# Substitutions in a nanobody directed at 7,8-dihydroneopterin aldolase

The target is 7,8-dihydroneopterin aldolase from Bacteroidota, an enzyme of folate biosynthesis. The site combines β-strands with neighbouring loops and helices. The binder is a 124-residue nanobody, and both chains are numbered sequentially rather than by an antibody scheme. All structures and binding outcomes are computed, not measured.

Target sequence: MENRITINDIRSYAFHGCMAEEEKTGAFFRTDVEMETDFRQAAENDDISGTVNYAAVYGIVQAEMKIRSRLIENVAYRIFVSIKKTFPQIKHLRIRVAKLNPPMDGNVGSAAVEIND

Starting nanobody: DVQLVESGGGLVHPGGSLRLSCAASGRTSSIDAMGWFRQAPGKDREFVAAILWKGGTTYYADSVQGRFTISRDNDKNSVYLQMNSLKPEDTAVYYCAAEVETSSGSGSTYFGYWGRGTQVTVSS

Modelled complex:
Amino acid sequence: MENRITINDIRSYAFHGCMAEEEKTGAFFRTDVEMETDFRQAAENDDISGTVNYAAVYGIVQAEMKIRSRLIENVAYRIFVSIKKTFPQIKHLRIRVAKLNPPMDGNVGSAAVEIND
Amino acid sequence: DVQLVESGGGLVHPGGSLRLSCAASGRTSSIDAMGWFRQAPGKDREFVAAILWKGGTTYYADSVQGRFTISRDNDKNSVYLQMNSLKPEDTAVYYCAAEVETSSGSGSTYFGYWGRGTQVTVSS
Repeated sequence: MENRITINDIRSYAFHGCMAEEEKTGAFFRTDVEMETDFRQAAENDDISGTVNYAAVYGIVQAEMKIRSRLIENVAYRIFVSIKKTFPQIKHLRIRVAKLNPPMDGNVGSAAVEIND
Repeated sequence: DVQLVESGGGLVHPGGSLRLSCAASGRTSSIDAMGWFRQAPGKDREFVAAILWKGGTTYYADSVQGRFTISRDNDKNSVYLQMNSLKPEDTAVYYCAAEVETSSGSGSTYFGYWGRGTQVTVSS
């Protein structure tokens, strides 16, 4: 049985990147979270304590996005670890972090990393 | 193909206020976000504030959070920056910038359209 909670299109303005100008100018980022967890008991009993609080997950994402990383992989990893630690009931976690309109040569709409277990 | 014109800069004492305006013209229908950046003499250009055109979500640099407010008027294709509690370190040329969604699928411009800037000087 696949029971999933998704939080899509979390928008942040953040300063991740290796280039010196990125530290000052920043960019928009998009984070998407997908969590597999058994929330059947919470769903049957209308009990918030039996599921993953998606507002808390949103808070984790935003808090980690405020901490500048040189690599998008590093911020994605920190988000992944923090969510798994906070909600050990998550069976599978997928995190996608994308830098929108990255400051690079060429026409690139986004650059993204994805971590899943 | 988007033109941006800033106004509202000037000289103000510490603790004072200014309101900057930026009017967009040309192919404004593709504007995805607008923002303000600033550059002090001898320093890198830095982010100040941005607003998403749809939904109106706002973002601020830590150094201006709580003191500056970005807003928009979609009917006038304009963005504003209300600057309160100004400090000498806010002295800079302030640039309006626009990010547009490309229609060609060739990517996008990272705040690819810029105004000429307006000077803000905070001095005792």

Initially, binder Ala33, Leu52, Tyr59 and Phe111 surround target Phe28, framework Phe47 lies against target Tyr13, Phe15 and Thr25, and CDR3 reaches target Asn101. Each design modifies the running best, at first the starting nanobody, and is compared with it. Substituted residues are always the binder's.

## 1. Leu52→Gly + Gly107→Gln

Leu52 in CDR2 rests on target Phe28, while Gly107 in CDR3 has no stable contact. The design is much less likely to bind, by the model, and is dropped. No reliable pose emerges. Removing a packing side chain or restricting a flexible glycine position could each be responsible.

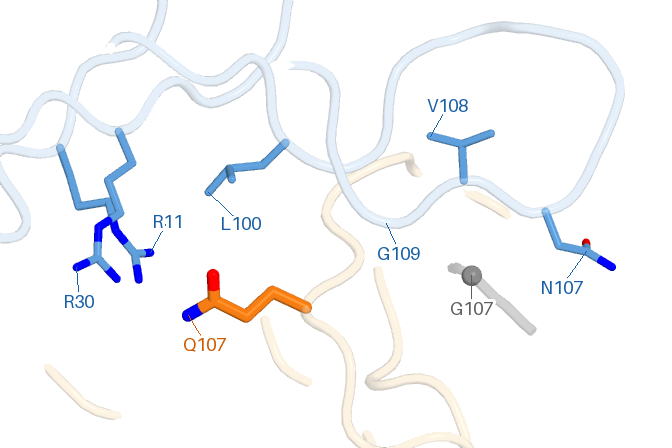
Gly107→Gln laid onto the earlier pose near target Arg11, Leu100 and Asn107, with the old side chain gray, the new one orange and target residues blue. Here and below, any dashes link polar atoms that lie close in one sampled model; only those that persist from model to model count as bonds in the text.

## 2. Ala33→Leu + Glu99→Asp + Ser106→Pro

Ala33 in CDR1 touches target Phe28. In CDR3, Glu99 hydrogen-bonds to target Asn101, and Ser106 has no lasting partner. The combination is predicted to be severely damaging and is discarded. The model cannot place it confidently, leaving crowding at 33, shorter reach at 99 and loop stiffening at 106 as possible causes.

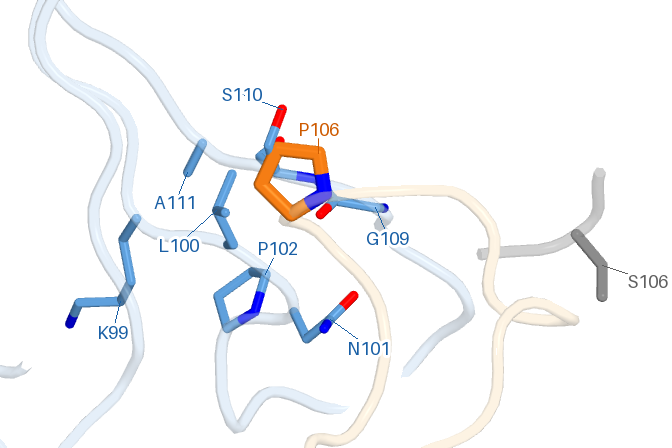
Ser106→Pro laid onto the earlier pose near target Leu100, Asn101 and Pro102.

## 3. Asp32→Glu + Phe111→Trp

Asp32 in CDR1 makes no steady contact, and Phe111 in CDR3 packs against target Phe28. Predicted affinity increases, and this becomes the running best. Trp111 keeps Phe28 and adds both packing and a hydrogen bond with target Tyr13, while Glu32 stays unengaged. The larger indole ring, with its NH donor, is the likelier contributor, although it is not tested alone.

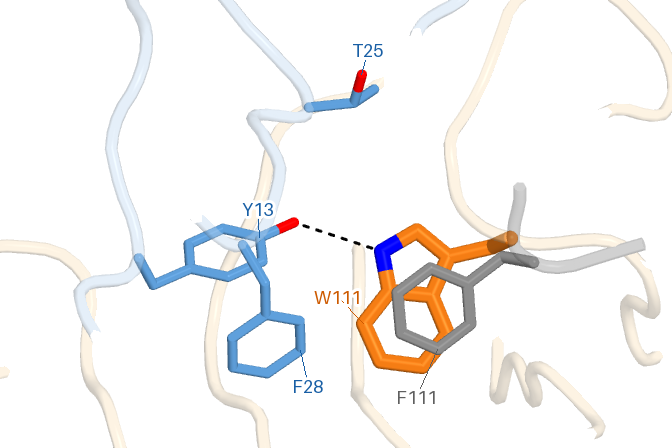
Phe111→Trp with target Tyr13, Thr25 and Phe28.

## 4. Ser104→Tyr + Trp111→Lys

Ser104 in CDR3 grazes target Asn107, and Trp111 spans target Tyr13 and Phe28. The design underperforms in silico and is not kept. The pose shifts, leaving Lys111 against target Gly106 and Tyr104 without a partner. A new salt bridge from binder Glu32 to target Arg11 apparently cannot offset the lost aromatic packing.

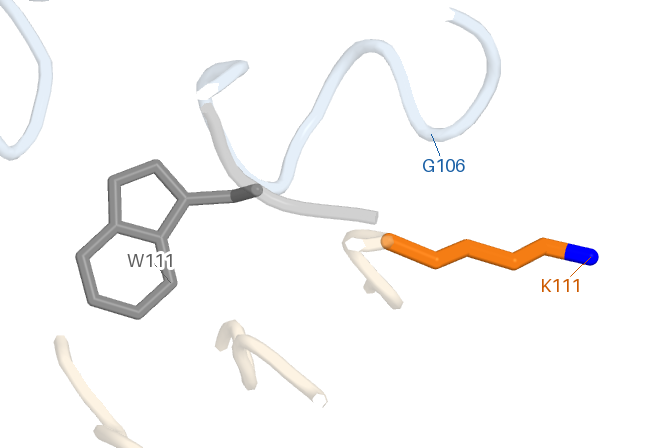
Trp111→Lys with target Gly106, the old binder laid onto the new pose.

## 5. Ser108→Leu + Thr109→Lys + Trp111→Tyr

In CDR3, Ser108 hydrogen-bonds to target Glu21, Thr109 packs against that residue, and Trp111 holds target Tyr13 and Phe28. The changes are predicted to be tolerated without gain, so Design 3 stands. In a shifted pose, Lys109 meets target Gly109, Tyr111 meets target Asn107, and Leu108 is free. The even result may reflect an alternative arrangement rather than equivalent side chains.

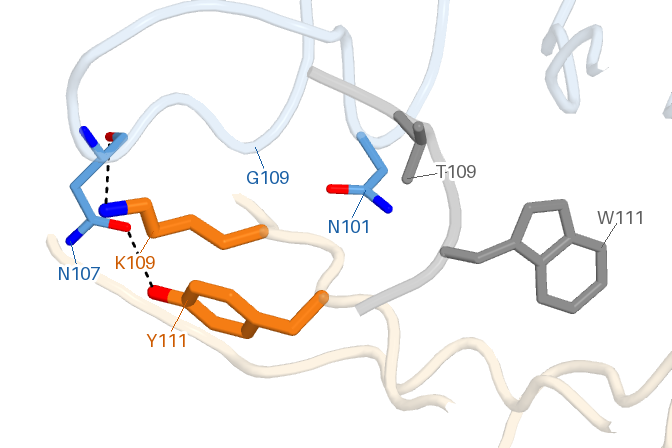
Trp111→Tyr + Thr109→Lys with target Asn101, Asn107 and Gly109, the old binder laid onto the new pose.

## 6. Leu52→Tyr + Tyr110→Trp

Leu52 contacts target Phe28, and Tyr110 in CDR3 lies on target Ala27, Phe28 and Asn101. Predicted affinity decreases, and the pair is set aside. Both new rings keep these contacts, Tyr52 adding target Arg11 and Trp110 a hydrogen bond to the target Leu100 backbone. Binder Phe47, however, loses target Lys24 and Thr25. The contacts do not clearly explain the decline.

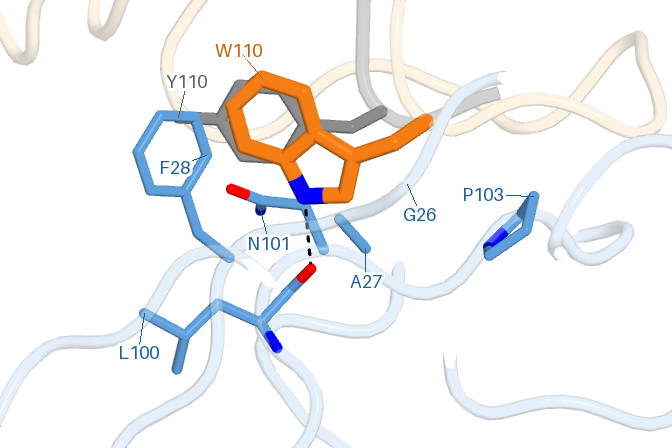
Tyr110→Trp with target Ala27, Phe28, Leu100 and Asn101.

## 7. Tyr59→Thr + Glu99→Asp

Tyr59 in CDR2 covers target Ser12, Tyr13 and Phe28, and Glu99 bonds to target Asn101. This design falls far below the running best in silico and is abandoned. It has no dependable pose. Both side chains become shorter, which plausibly weakens two parts of the interface at once.

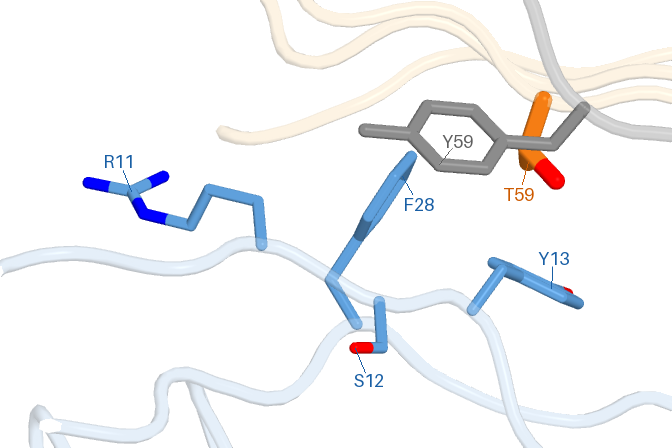
Tyr59→Thr with target Arg11, Ser12, Tyr13 and Phe28.

## 8. Ala33→Ile + Leu52→Ile

Ala33 and Leu52 both sit against target Phe28. By the model, binding becomes far less likely, and neither substitution is retained. The complex cannot be modelled with confidence. Isoleucine is hydrophobic but branches close to the backbone, so shape may be the obstacle. As in Design 2, position 33 may lack room for a larger residue.

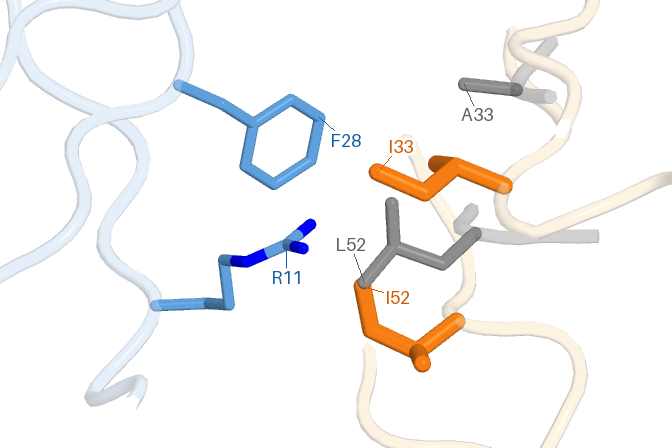
Leu52→Ile + Ala33→Ile with target Arg11 and Phe28.

## 9. Tyr59→Glu + Ser104→Gly

Tyr59 lies across target Ser12, Tyr13 and Phe28, whereas Ser104 only brushes target Asn107. Predicted affinity decreases sharply, and Design 3 remains the running best. No convincing pose is found. Exchanging a broad ring for a carboxylate on an aromatic patch seems the likelier cause, though a looser CDR3 could contribute.

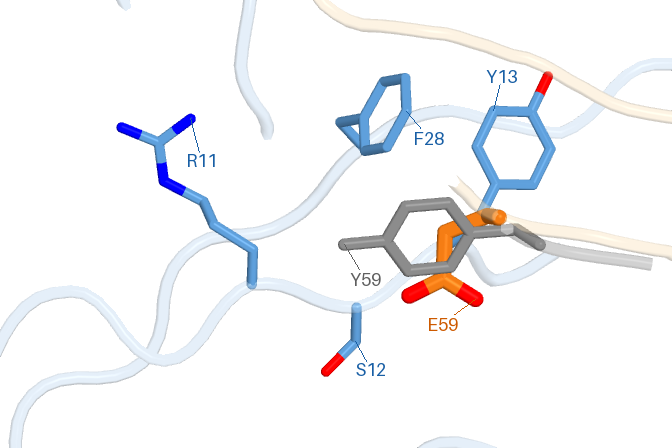
Tyr59→Glu with target Arg11, Ser12, Tyr13 and Phe28.

## 10. Leu52→Trp + Ser108→His

Leu52 packs against target Phe28, and Ser108 hydrogen-bonds to target Glu21. The design performs about equally in silico and is not adopted. Trp52 spreads over target Arg11, Phe28 and Leu100, while His108 only skims target Met19, Glu21 and Pro103. Position 52 can evidently accommodate a large ring, whose extra packing may balance the lost hydrogen bond.

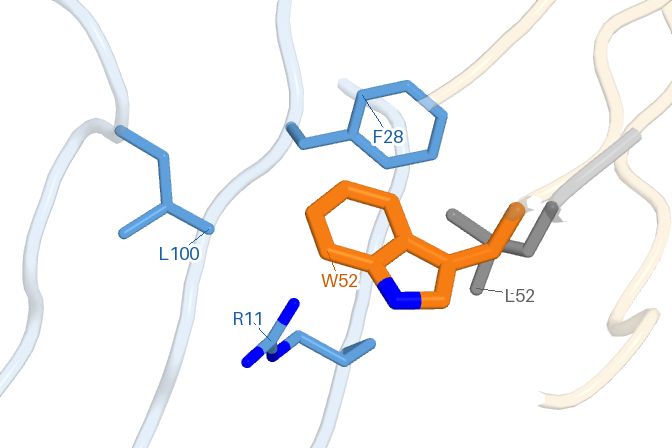
Leu52→Trp with target Arg11, Phe28 and Leu100.

## 11. Gly105→Arg + Tyr110→Ile

Gly105 in CDR3 has no steady partner, and Tyr110 touches target Ala27, Phe28 and Asn101. The pair is predicted to be advantageous and gives the new running best. Arg105 hydrogen-bonds to the target Asn101 backbone, and Ile110 exchanges Asn101 for target Pro103, a suitable partner for an aliphatic side chain.

Elsewhere, binder Asp62 forms a salt bridge with target Lys66, and binder Thr109 and Trp111 hydrogen-bond to target Thr25. These gains may together outweigh the loosening of Phe47, which recurs here as in Design 6.

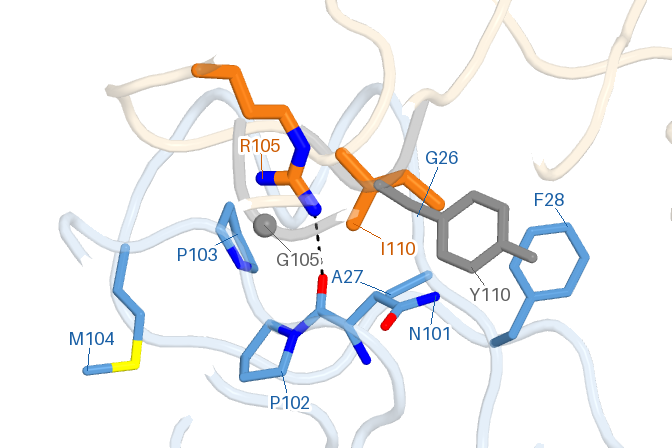
Tyr110→Ile + Gly105→Arg with target Ala27, Phe28, Asn101 and Pro103.

## 12. Thr109→Ser + Ile110→Arg

Thr109 hydrogen-bonds to target Thr25, and Ile110 nestles against target Ala27, Phe28 and Pro103. The design is less likely to bind, by the model, and is rejected. Arg110 loses Phe28, Ser109 merely grazes target Glu21, and binder Trp111 loses its bond to the Thr25 backbone. A charged side chain probably suits this nonpolar patch poorly.

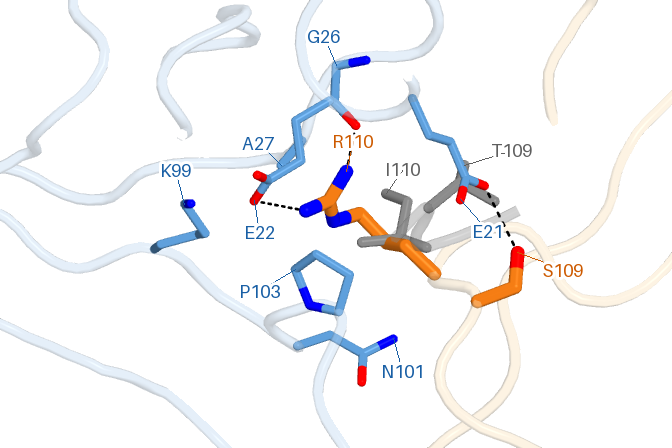
Ile110→Arg + Thr109→Ser with target Glu21, Ala27, Asn101 and Pro103.

## 13. Tyr59→Arg + Glu99→Arg

Tyr59 now packs along target Arg11, Ser12, Tyr13 and Phe28, and Glu99 bonds to target Asn101. These substitutions are predicted to be damaging, so Design 11 stands. The pose shifts, with Arg59 bonding to the backbones of target Tyr13 and Lys66, while Arg99 keeps Asn101 and touches Phe28. The binder's Asp62 salt bridge and Arg105 hydrogen bond disappear, suggesting that the new contacts come at the expense of established ones.

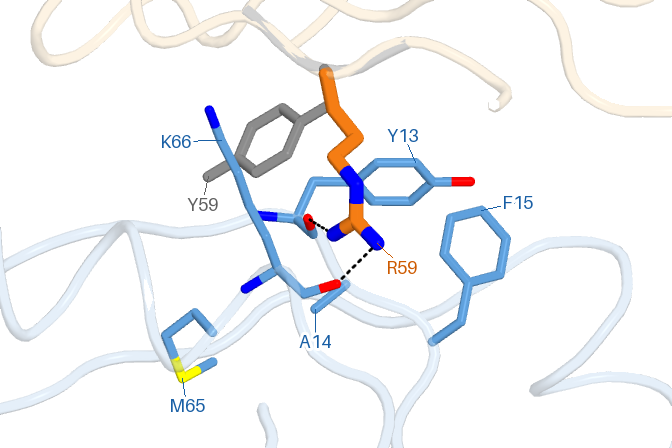
Tyr59→Arg with target Tyr13, Phe15 and Lys66, the old binder laid onto the new pose.

## 14. Glu99→Leu + Thr109→Ser

Glu99 and Thr109 hydrogen-bond to target Asn101 and Thr25, respectively. The design outperforms the running best in silico and replaces it. Leu99 packs against target Phe28 and Asn101, and Ser109 retains the Thr25 bond, although binder Arg105 and Trp111 lose their bonds to the target backbone. Nonpolar packing at 99 may be worth more than the original hydrogen bond. The retained Ser109 also points to Arg110 as the likelier liability in Design 12.

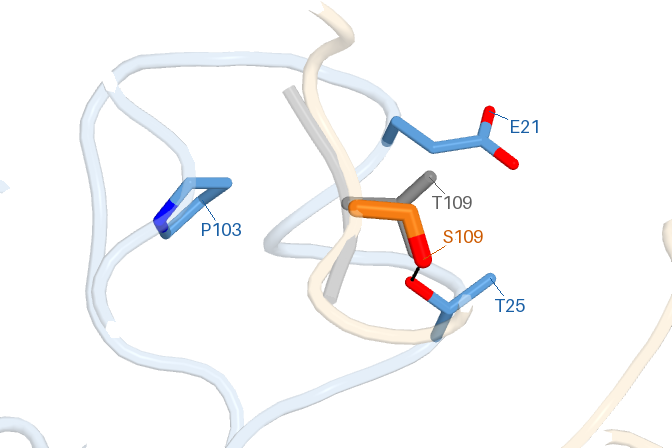
Thr109→Ser with target Glu21, Thr25 and Pro103.

## 15. Ser104→Leu + Trp111→Asn

Ser104 now hydrogen-bonds to target Asp105, and Trp111 engages target Tyr13 and Phe28. A large decrease in affinity is predicted, and the design is discarded. Its placement is uncertain. Leucine has no hydroxyl to offer Asp105, and asparagine cannot reproduce the indole's broad surface, so both changes may matter.

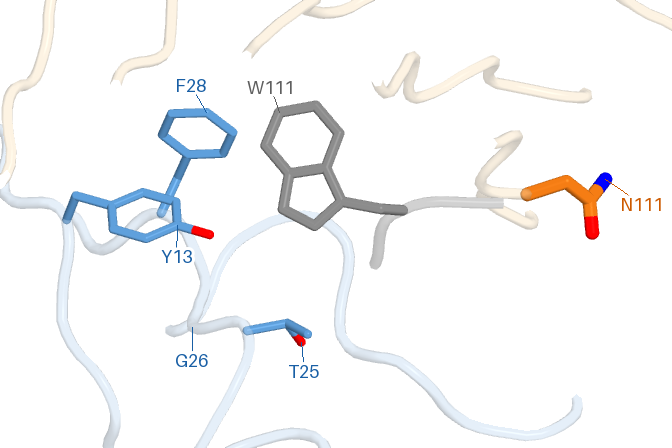
Trp111→Asn laid onto the earlier pose with target Tyr13, Thr25 and Phe28.

## 16. Leu52→Glu + Thr102→Gly + Ser108→Gly

Leu52 touches target Phe28, Thr102 in CDR3 brushes target Asn107, and Ser108 rests on target Met19. By the model, this design is more likely to bind, and it becomes the running best. Glu52 forms a salt bridge with target Arg11, Gly108 makes a backbone-to-backbone hydrogen bond with target Glu22, and Gly102 has no stable contact. Binder Asp44 loses its salt bridge to target Lys24. Charge pairing at 52 and a closer approach of the CDR3 backbone could both help.

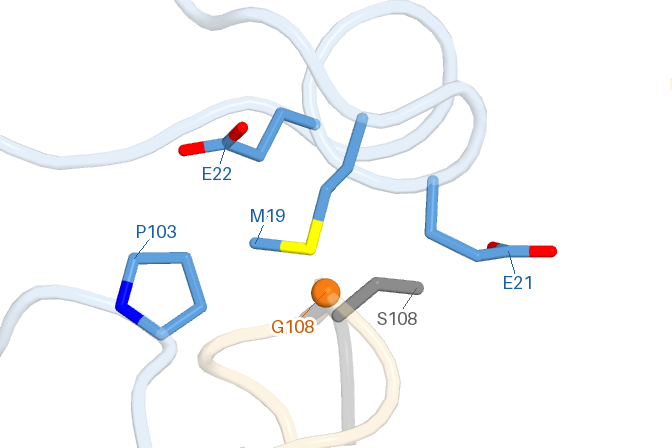
Ser108→Gly with target Met19, Glu21, Glu22 and Pro103.

## 17. Glu32→Asp + Tyr59→Arg + Ser106→Gly

Glu32 and Ser106 now hydrogen-bond to target Asn101 and Asp105, respectively, and Tyr59 covers target Arg11, Ser12, Tyr13 and Phe28. The design underperforms markedly in silico and is not carried forward. Both hydrogen bonds give way to glancing contacts, Arg59 keeps only Tyr13, and binder Arg105 stops packing on Asn101. The decline probably reflects these losses together.

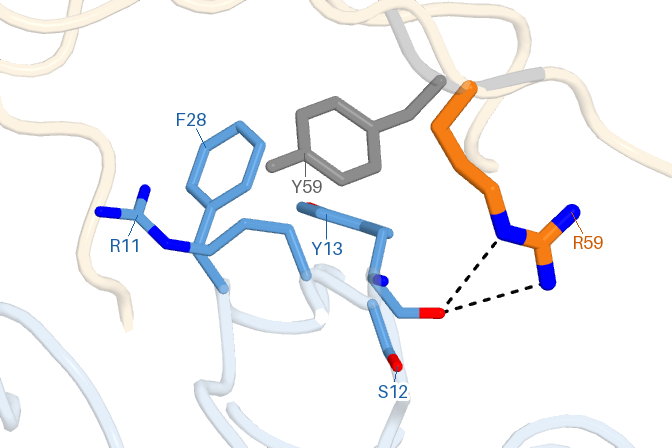
Tyr59→Arg with target Arg11, Ser12, Tyr13 and Phe28.

## The resulting nanobody

Design 16 is the overall best. It far outperforms the start in silico and has a confidently modelled interface. It carries Asp32→Glu + Leu52→Glu + Glu99→Leu + Thr102→Gly + Gly105→Arg + Ser108→Gly + Thr109→Ser + Tyr110→Ile + Phe111→Trp.

Final sequence: DVQLVESGGGLVHPGGSLRLSCAASGRTSSIEAMGWFRQAPGKDREFVAAIEWKGGTTYYADSVQGRFTISRDNDKNSVYLQMNSLKPEDTAVYYCAALVEGSSRSGGSIWGYWGRGTQVTVSS

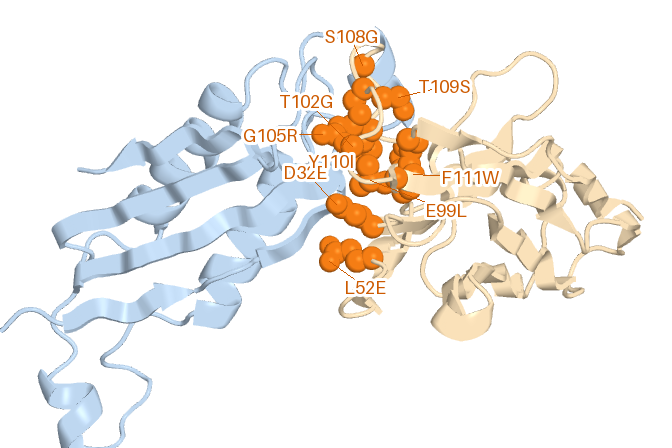
The final complex, with the target pale blue, the binder pale orange and side chains that differ from the start as orange spheres.

## What the predictions favor

The predictions favor a nonpolar core around target Phe28 and Tyr13. Binder Tyr59 and Trp111 supply broad rings that touch both, Ala33 and Ala50 provide small side chains beside Phe28, and Leu99 and Ile110 add aliphatic packing. Framework Phe47 covers target Tyr13 and Phe15, while framework Phe37 and Trp114 meet target Thr25.

Around this core, they favor matched polar partners. Acidic binder residues at 52 and 62 pair with target Arg11 and Lys66. Binder Glu32 bonds to target Asn101, and Arg105 to the backbone of target Asn101 and Pro102. Serines at binder 106 and 109 reach target Asp105 and Thr25, and glycine at 108 bonds to the target Glu22 backbone.

The predictions argue against replacing Tyr59, enlarging Ala33, shortening position 99 to aspartate, placing arginine at 110, or putting lysine or asparagine at 111. Because every design combines substitutions, these preferences remain inferences about individual positions.